The target was a HIT (histidine triad) domain-containing protein from an Actinomycetes bacterium, and the binder was a nanobody of 119 residues.

Target sequence: MPSEPEDCLFCGLVADGDHVASADGFVAIRDINPLSDTHLLVLPERHVDTFKDIDAFPDEEAGRMLRFVAETARAVGLEDYRVLVNVGAGAGQTIFHLHWHVLGGRVDAGRVATALADVKG

Starting nanobody: QVQLVESGGGLVQAGGSLRLSCGASGTDLSLLTVGWYRQASGKQRELVASITSGGIIYYADSVKGRFTISRDNAKNTVYLQMNSLKPEDTAVYYCKAEEEIRRGFINYWGQGTQVTVSS

Predicted starting complex, target first:
């Protein structure tokens, strides 16, 4: 089952963290183990486990989420960047609170290889 | 023809304040992402603060809590209020505006304004 909000690391960071940006039910935070020069996590404030649960968002809210991801990248000065989401433990999701990775600048190839190899349930 | 002009730089003692202005002609800044960058002598240019057309604001960690970016659409101007200035803030400050086009962005840069913070 999905983690409880009180046990979720990301729910805690939504509540008490230092946000790079926020708007309309979404926040952006820095990844503490960045894979690239700029590595942000964009996530809804409310707890939703995975991208599989995207139907929990009304169309208007889902659209705001996507626009916020793009605007956050613009705000931090990224012209070119990668956006990805890991869906499920088998694809490398380790924190079950929906979050988008925004990666800009030089990618640390060693850290990327380690992250892809180190899948934890 | 788009032009960005920075003003408000100068010499100030540590702990002081300055307000930088970025005025534009040939474009509407309210539709653009506008950022303040700085370049200290011998260093790479770094993003200090930005504001998107959607109102999302970013600050670099080194200035958060001390600097405030704002927009006055009636004057087509973006400001950077710099408080509690430190010698480490000494740099040339540049305004950048990003105009979104179909496949990318057009970047406009001002000529820069010098800020010098003495101890």

The site centred on a target helix bearing F68, E71, T72, R74, A75 and V76. The loop after it supplied L78 and E79, and D18 to A23 and R30 lay alongside. Nanobody positions are numbered sequentially along the chain, without an antibody scheme. All structures here were computed, so every effect on binding is a prediction and none is a measurement.

With I56L, the binder was predicted to bind less tightly than the starting design. In CDR2, I56 had packed against the target's F68 and E71, whereas the mutant could not be placed reliably. Leucine is equally hydrophobic but branches farther from the backbone, and the contacts did not reveal why it fared worse in this setting.

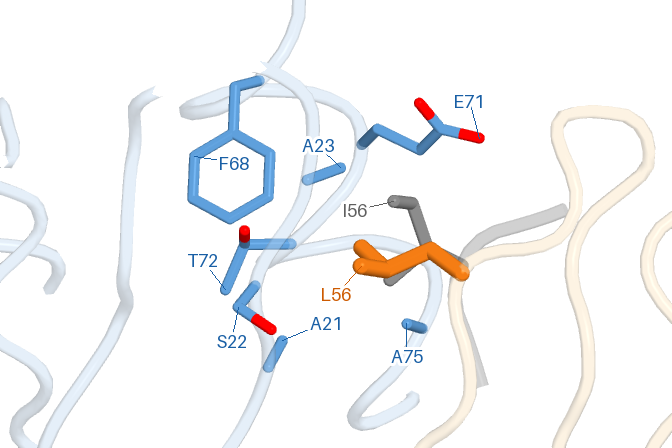
I56L near target F68, E71 and A75, with the old side chain gray, the new one orange and target residues blue. Each close-up shows one of several predicted models, with close polar atoms joined by dashes; only those that persist from model to model count as bonds in the text.

Introducing S50R/I56L was also expected to lower binding. The small S50 of CDR2 had hydrogen-bonded to the backbone of target A75, and no dependable binding mode emerged for the mutant. Arginine may have been too long for so close an approach, but I56L alone had already been unfavourable.

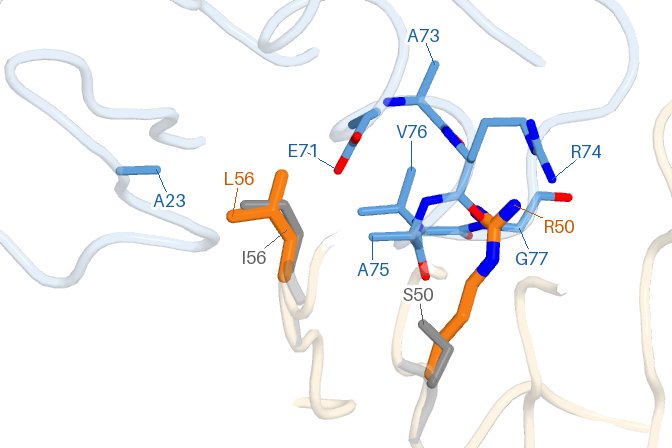
S50R/I56L overlaid on the earlier design's pose, near target E71, R74, A75 and V76.

Modelling suggested that E98D enhanced recognition of the target, and this mutant became the running best. Both acids placed a negative charge from CDR3 near the target's E79. The shorter aspartate may have eased the repulsion, though it did not remove it.

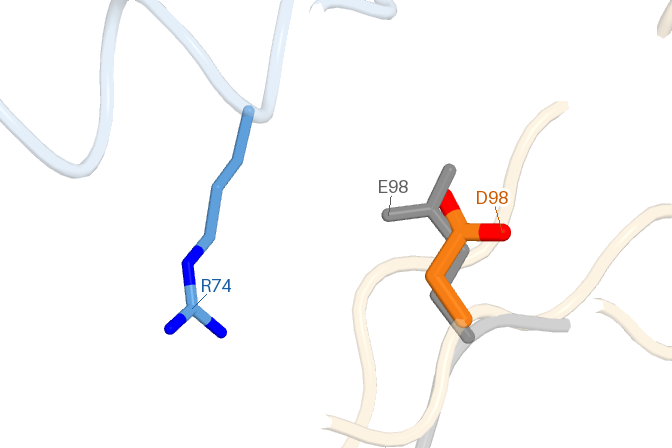
E98D, shown with target R74.

After T52D/S53I, the modelled binder held on far more loosely than the running best and had no well-defined position. Of these CDR2 residues, T52 had hydrogen-bonded to target E71 and packed against E71, R74 and A75, while S53 only grazed E71. Aspartate plausibly set one acid against another, although the isoleucine could also have contributed.

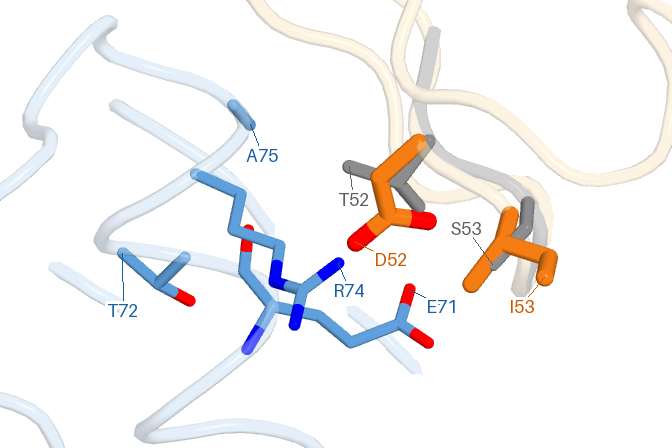
T52D/S53I overlaid on the earlier design's pose, near target E71, R74 and A75.

For T33A/Y58V, the predicted outcome was a large loss of affinity. T33 in CDR1 had rested against target R74, and Y58 in CDR2 had covered V20, A75 and V76. Both replacements were smaller and probably gave up packing surface, but the complex was too uncertain to divide the loss between them.

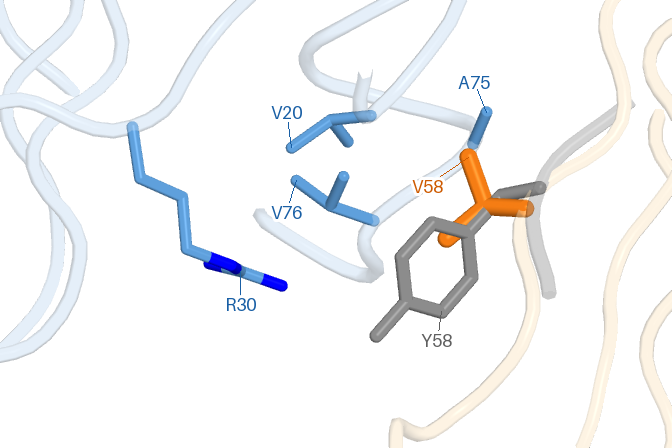
Y58V near target V20, R30, A75 and V76.

With Y58W, the binder appeared in the model to bind far less tightly, and its placement was unreliable. Tryptophan kept an aromatic surface for the target's V20, A75 and V76, so aromatic character alone was evidently insufficient. This patch of small hydrophobic residues may have suited the particular shape of tyrosine.

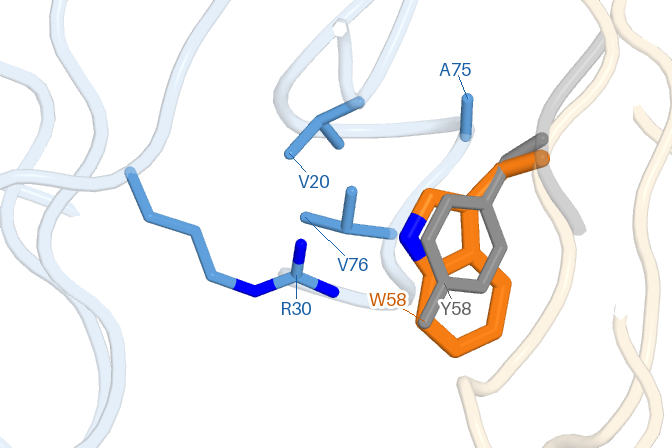
Y58W near target V20, R30, A75 and V76.

Introducing T33I was predicted to lower binding. Isoleucine still packed against target R74, but CDR3 drew away from target E79, losing the salt bridge from K96 and the hydrogen bond from N107, along with the repulsion from D98. A change could thus keep its own contact and still unsettle another loop.

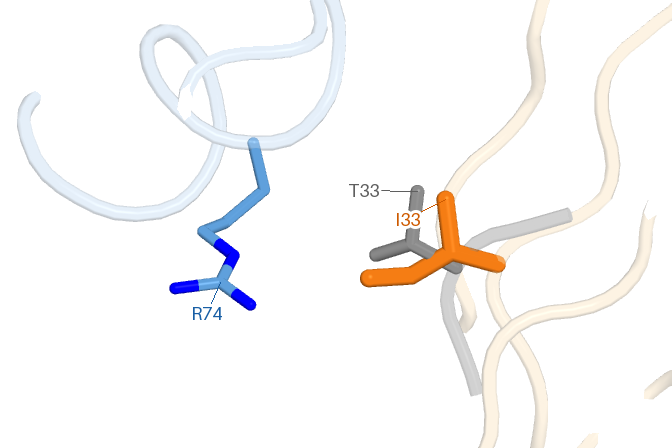
T33I beside target R74.

The calculations suggested that F105W left recognition about the same, and it was not carried forward. In CDR3, F105 had lain against the target's R74 and E79, whereas tryptophan touched only R74. The larger ring was tolerated but brought no evident advantage.

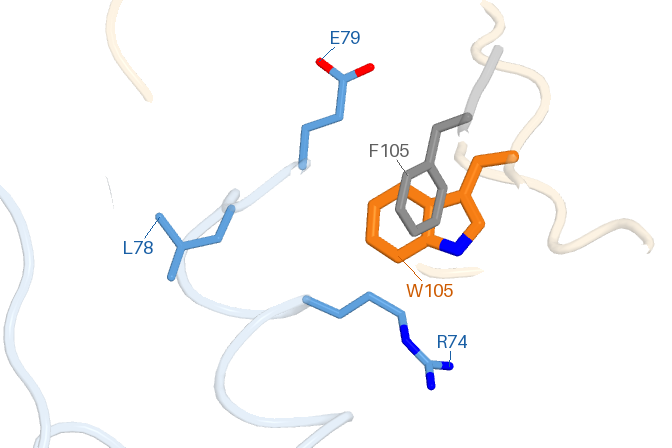
F105W near target R74, L78 and E79.

After I56W, the binder was expected to hold on far more loosely than the running best. Isoleucine had fitted against target F68 and E71, but the mutant yielded no trustworthy complex. The rigid indole was perhaps too bulky for this part of the helix.

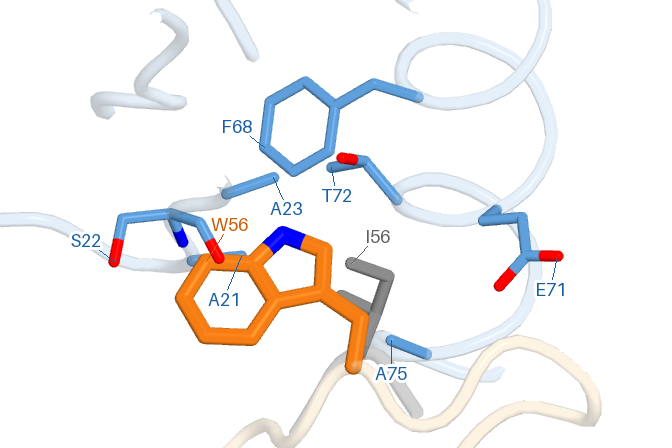
I56W overlaid on the earlier design's pose, near target A21, F68, E71 and A75.

For F105Y, the predicted outcome was a gain of affinity, and the change joined E98D in the running best. Tyrosine preserved the packing against target R74 and E79 and added a hydrogen bond to R74. A hydroxyl-bearing ring probably suited these residues because each has an aliphatic stem and a charged tip.

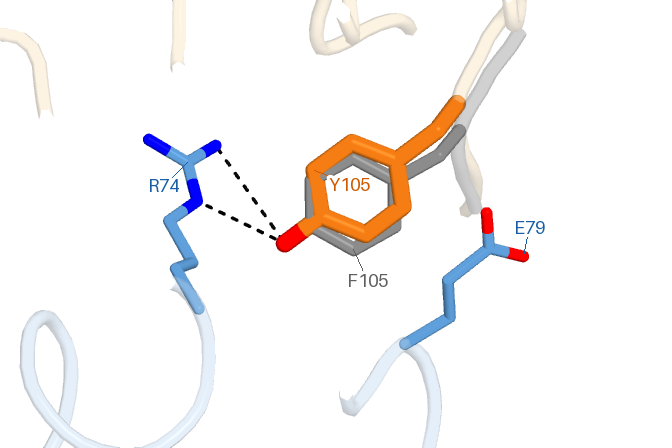
F105Y near target R74 and E79.

With T33S, the binder was computed to bind far less tightly, with no settled position on the target. T33 only brushed target R74 in the running best, so direct contacts did not explain a loss this large. Since both a smaller and a larger residue fared worse, threonine may have helped to position the surrounding loops.

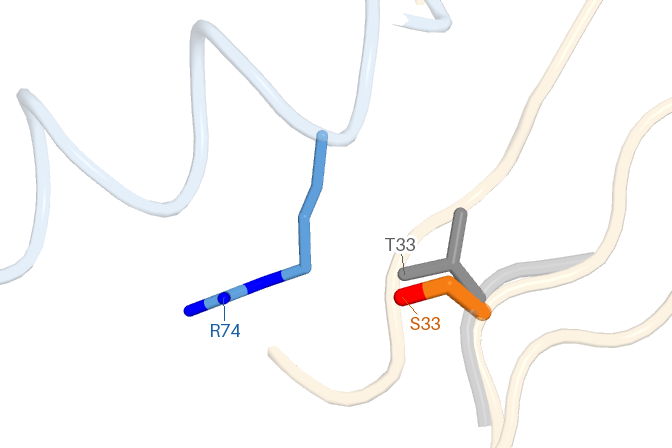
T33S beside target R74.

Introducing Y105D was expected to lower binding. Aspartate made no lasting contact with the target, giving up the tyrosine's packing and hydrogen bond. The binder's T52 also left target R74, and its E100 came near the like-charged E71, although D98 moved away from E79. A negative charge near arginine was apparently no substitute for a ring.

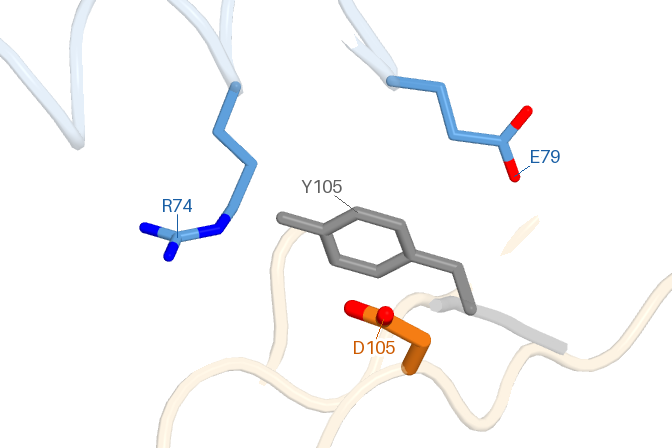
Y105D near target R74 and E79.

Modelling suggested that T52K greatly hindered recognition, leaving the complex poorly defined. Threonine had hydrogen-bonded to target E71 while packing against R74 and A75. Lysine could in principle pair with E71, but it was long and shared the charge of R74. Together with the earlier aspartate mutant, this pointed to a preference for a small, neutral residue.

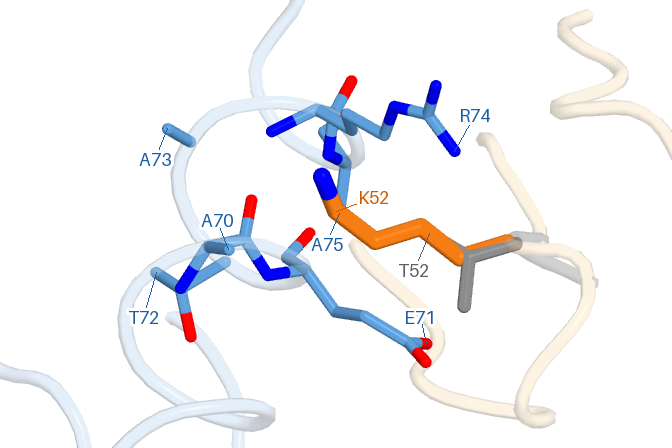
T52K overlaid on the earlier design's pose, near target E71, R74 and A75.

After S53K/I56L, the modelled binder held on more tightly than the running best, and both changes were kept. L56 retained the contacts with target F68 and E71 and also reached A21, T72 and A75, although the backbone of binder G54 lost a hydrogen bond to E71. Neither serine nor lysine at 53 touched the target consistently. The broader packing may have helped, but I56L had been unfavourable in the starting design. Its effect therefore seemed to depend on context, whether K53 or the CDR3 changes already present.

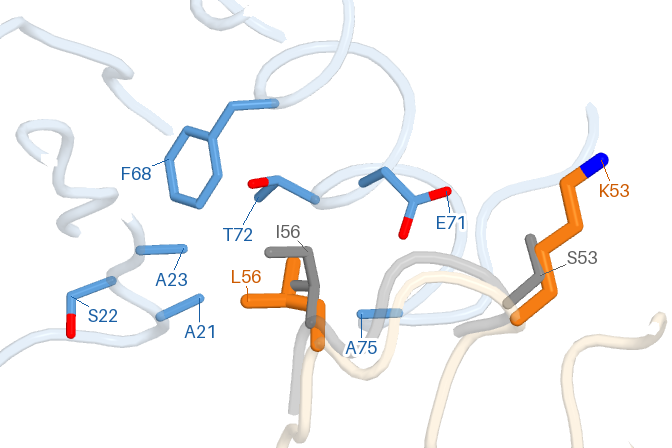
S53K/I56L, shown with target A21, F68, E71, T72 and A75.

For N107T, the predicted outcome was a loss of affinity. N107 in CDR3 had hydrogen-bonded to target E79, which threonine only grazed. Its shorter side chain probably could not bring a donor close enough to the carboxylate.

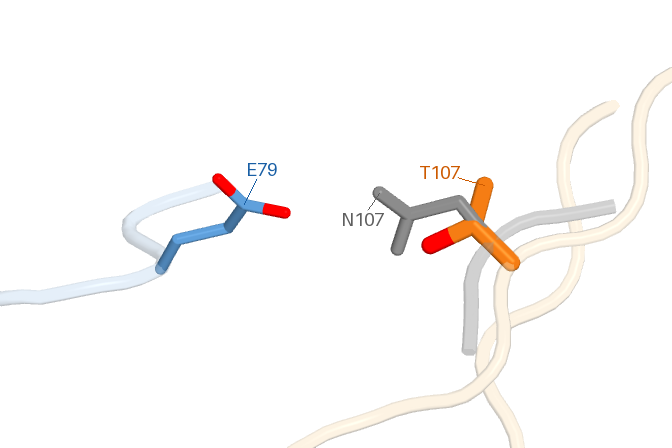
N107T beside target E79.

With Y58M, the binder appeared in the model to bind less tightly. Tyrosine had covered target V20, A75 and V76 and, in this running best, hydrogen-bonded to R30. Methionine made only glancing contact with the patch and lacked that bond, while binder T33 lost its packing against R74. A flexible chain seemed a poor replacement for the flat phenol ring.

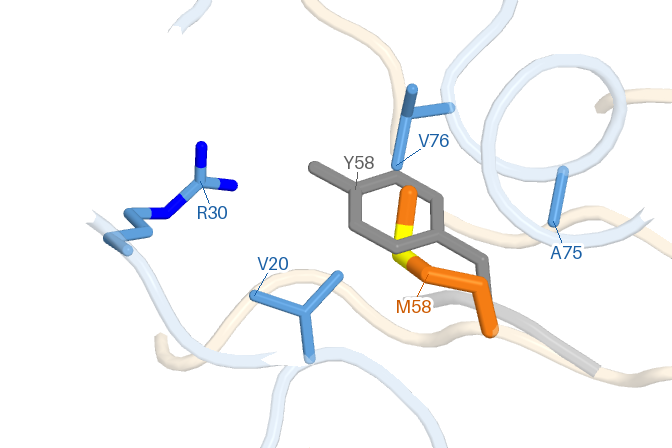
Y58M near target V20, R30, A75 and V76.

Introducing D28T/D98Q was predicted to raise binding, and this mutant became the running best. Position 28 in CDR1 had no persistent target contact before or after. Q98 lightly touched target L78 and E79 without the repulsion of aspartate. Binder Y105 gained a hydrogen bond to E79 and G54 regained its bond to E71, though K53 came near the like-charged R74. Relief of repulsion at E79 was a plausible cause, but both changes removed a negative charge and neither was tested alone.

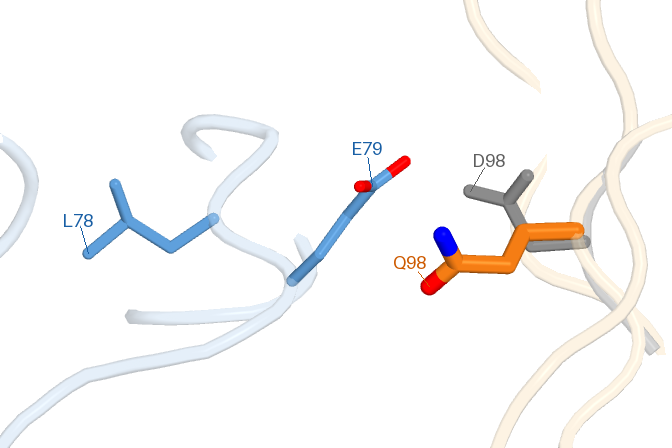
D98Q near target L78 and E79.

That mutant was the best design overall, differing from the start by D28T/S53K/I56L/E98Q/F105Y. It was predicted to bind far better than the starting nanobody, with a confidently modelled interface.

Final nanobody: QVQLVESGGGLVQAGGSLRLSCGASGTTLSLLTVGWYRQASGKQRELVASITKGGLIYYADSVKGRFTISRDNAKNTVYLQMNSLKPEDTAVYYCKAQEEIRRGYINYWGQGTQVTVSS

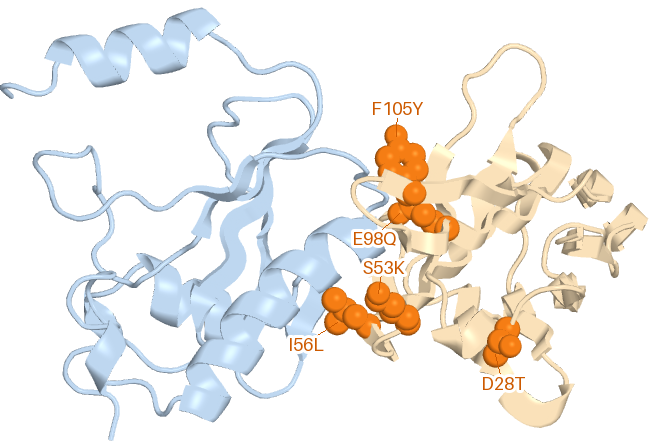
The final complex, with the target pale blue, the binder pale orange and side chains that differ from the start as orange spheres.

The predictions favoured a closely fitted CDR2 along the target helix. The binder's small, polar S50 and T52 hydrogen-bonded to the A75 backbone and to E71. An aliphatic residue at 56 packed against target F68, with leucine favoured only alongside other changes. Y58 covered target V20, A75 and V76 and outperformed every replacement tried, while framework L47 and K64 met V76 and D18.

Around the target's R74 and E79, the predictions favoured threonine at binder position 33 and a ring at 105, preferably tyrosine, whose hydrogen bond had shifted to E79 in the final design. E100 paired with R74, while K96 and N107 engaged E79, and the best design had a neutral residue at 98 beside that acid. The features to avoid were charge at 52, tryptophan at 56 or 58, a change of size at 33, loss of the ring at 58 or 105, and a shorter hydrogen-bond donor at 107.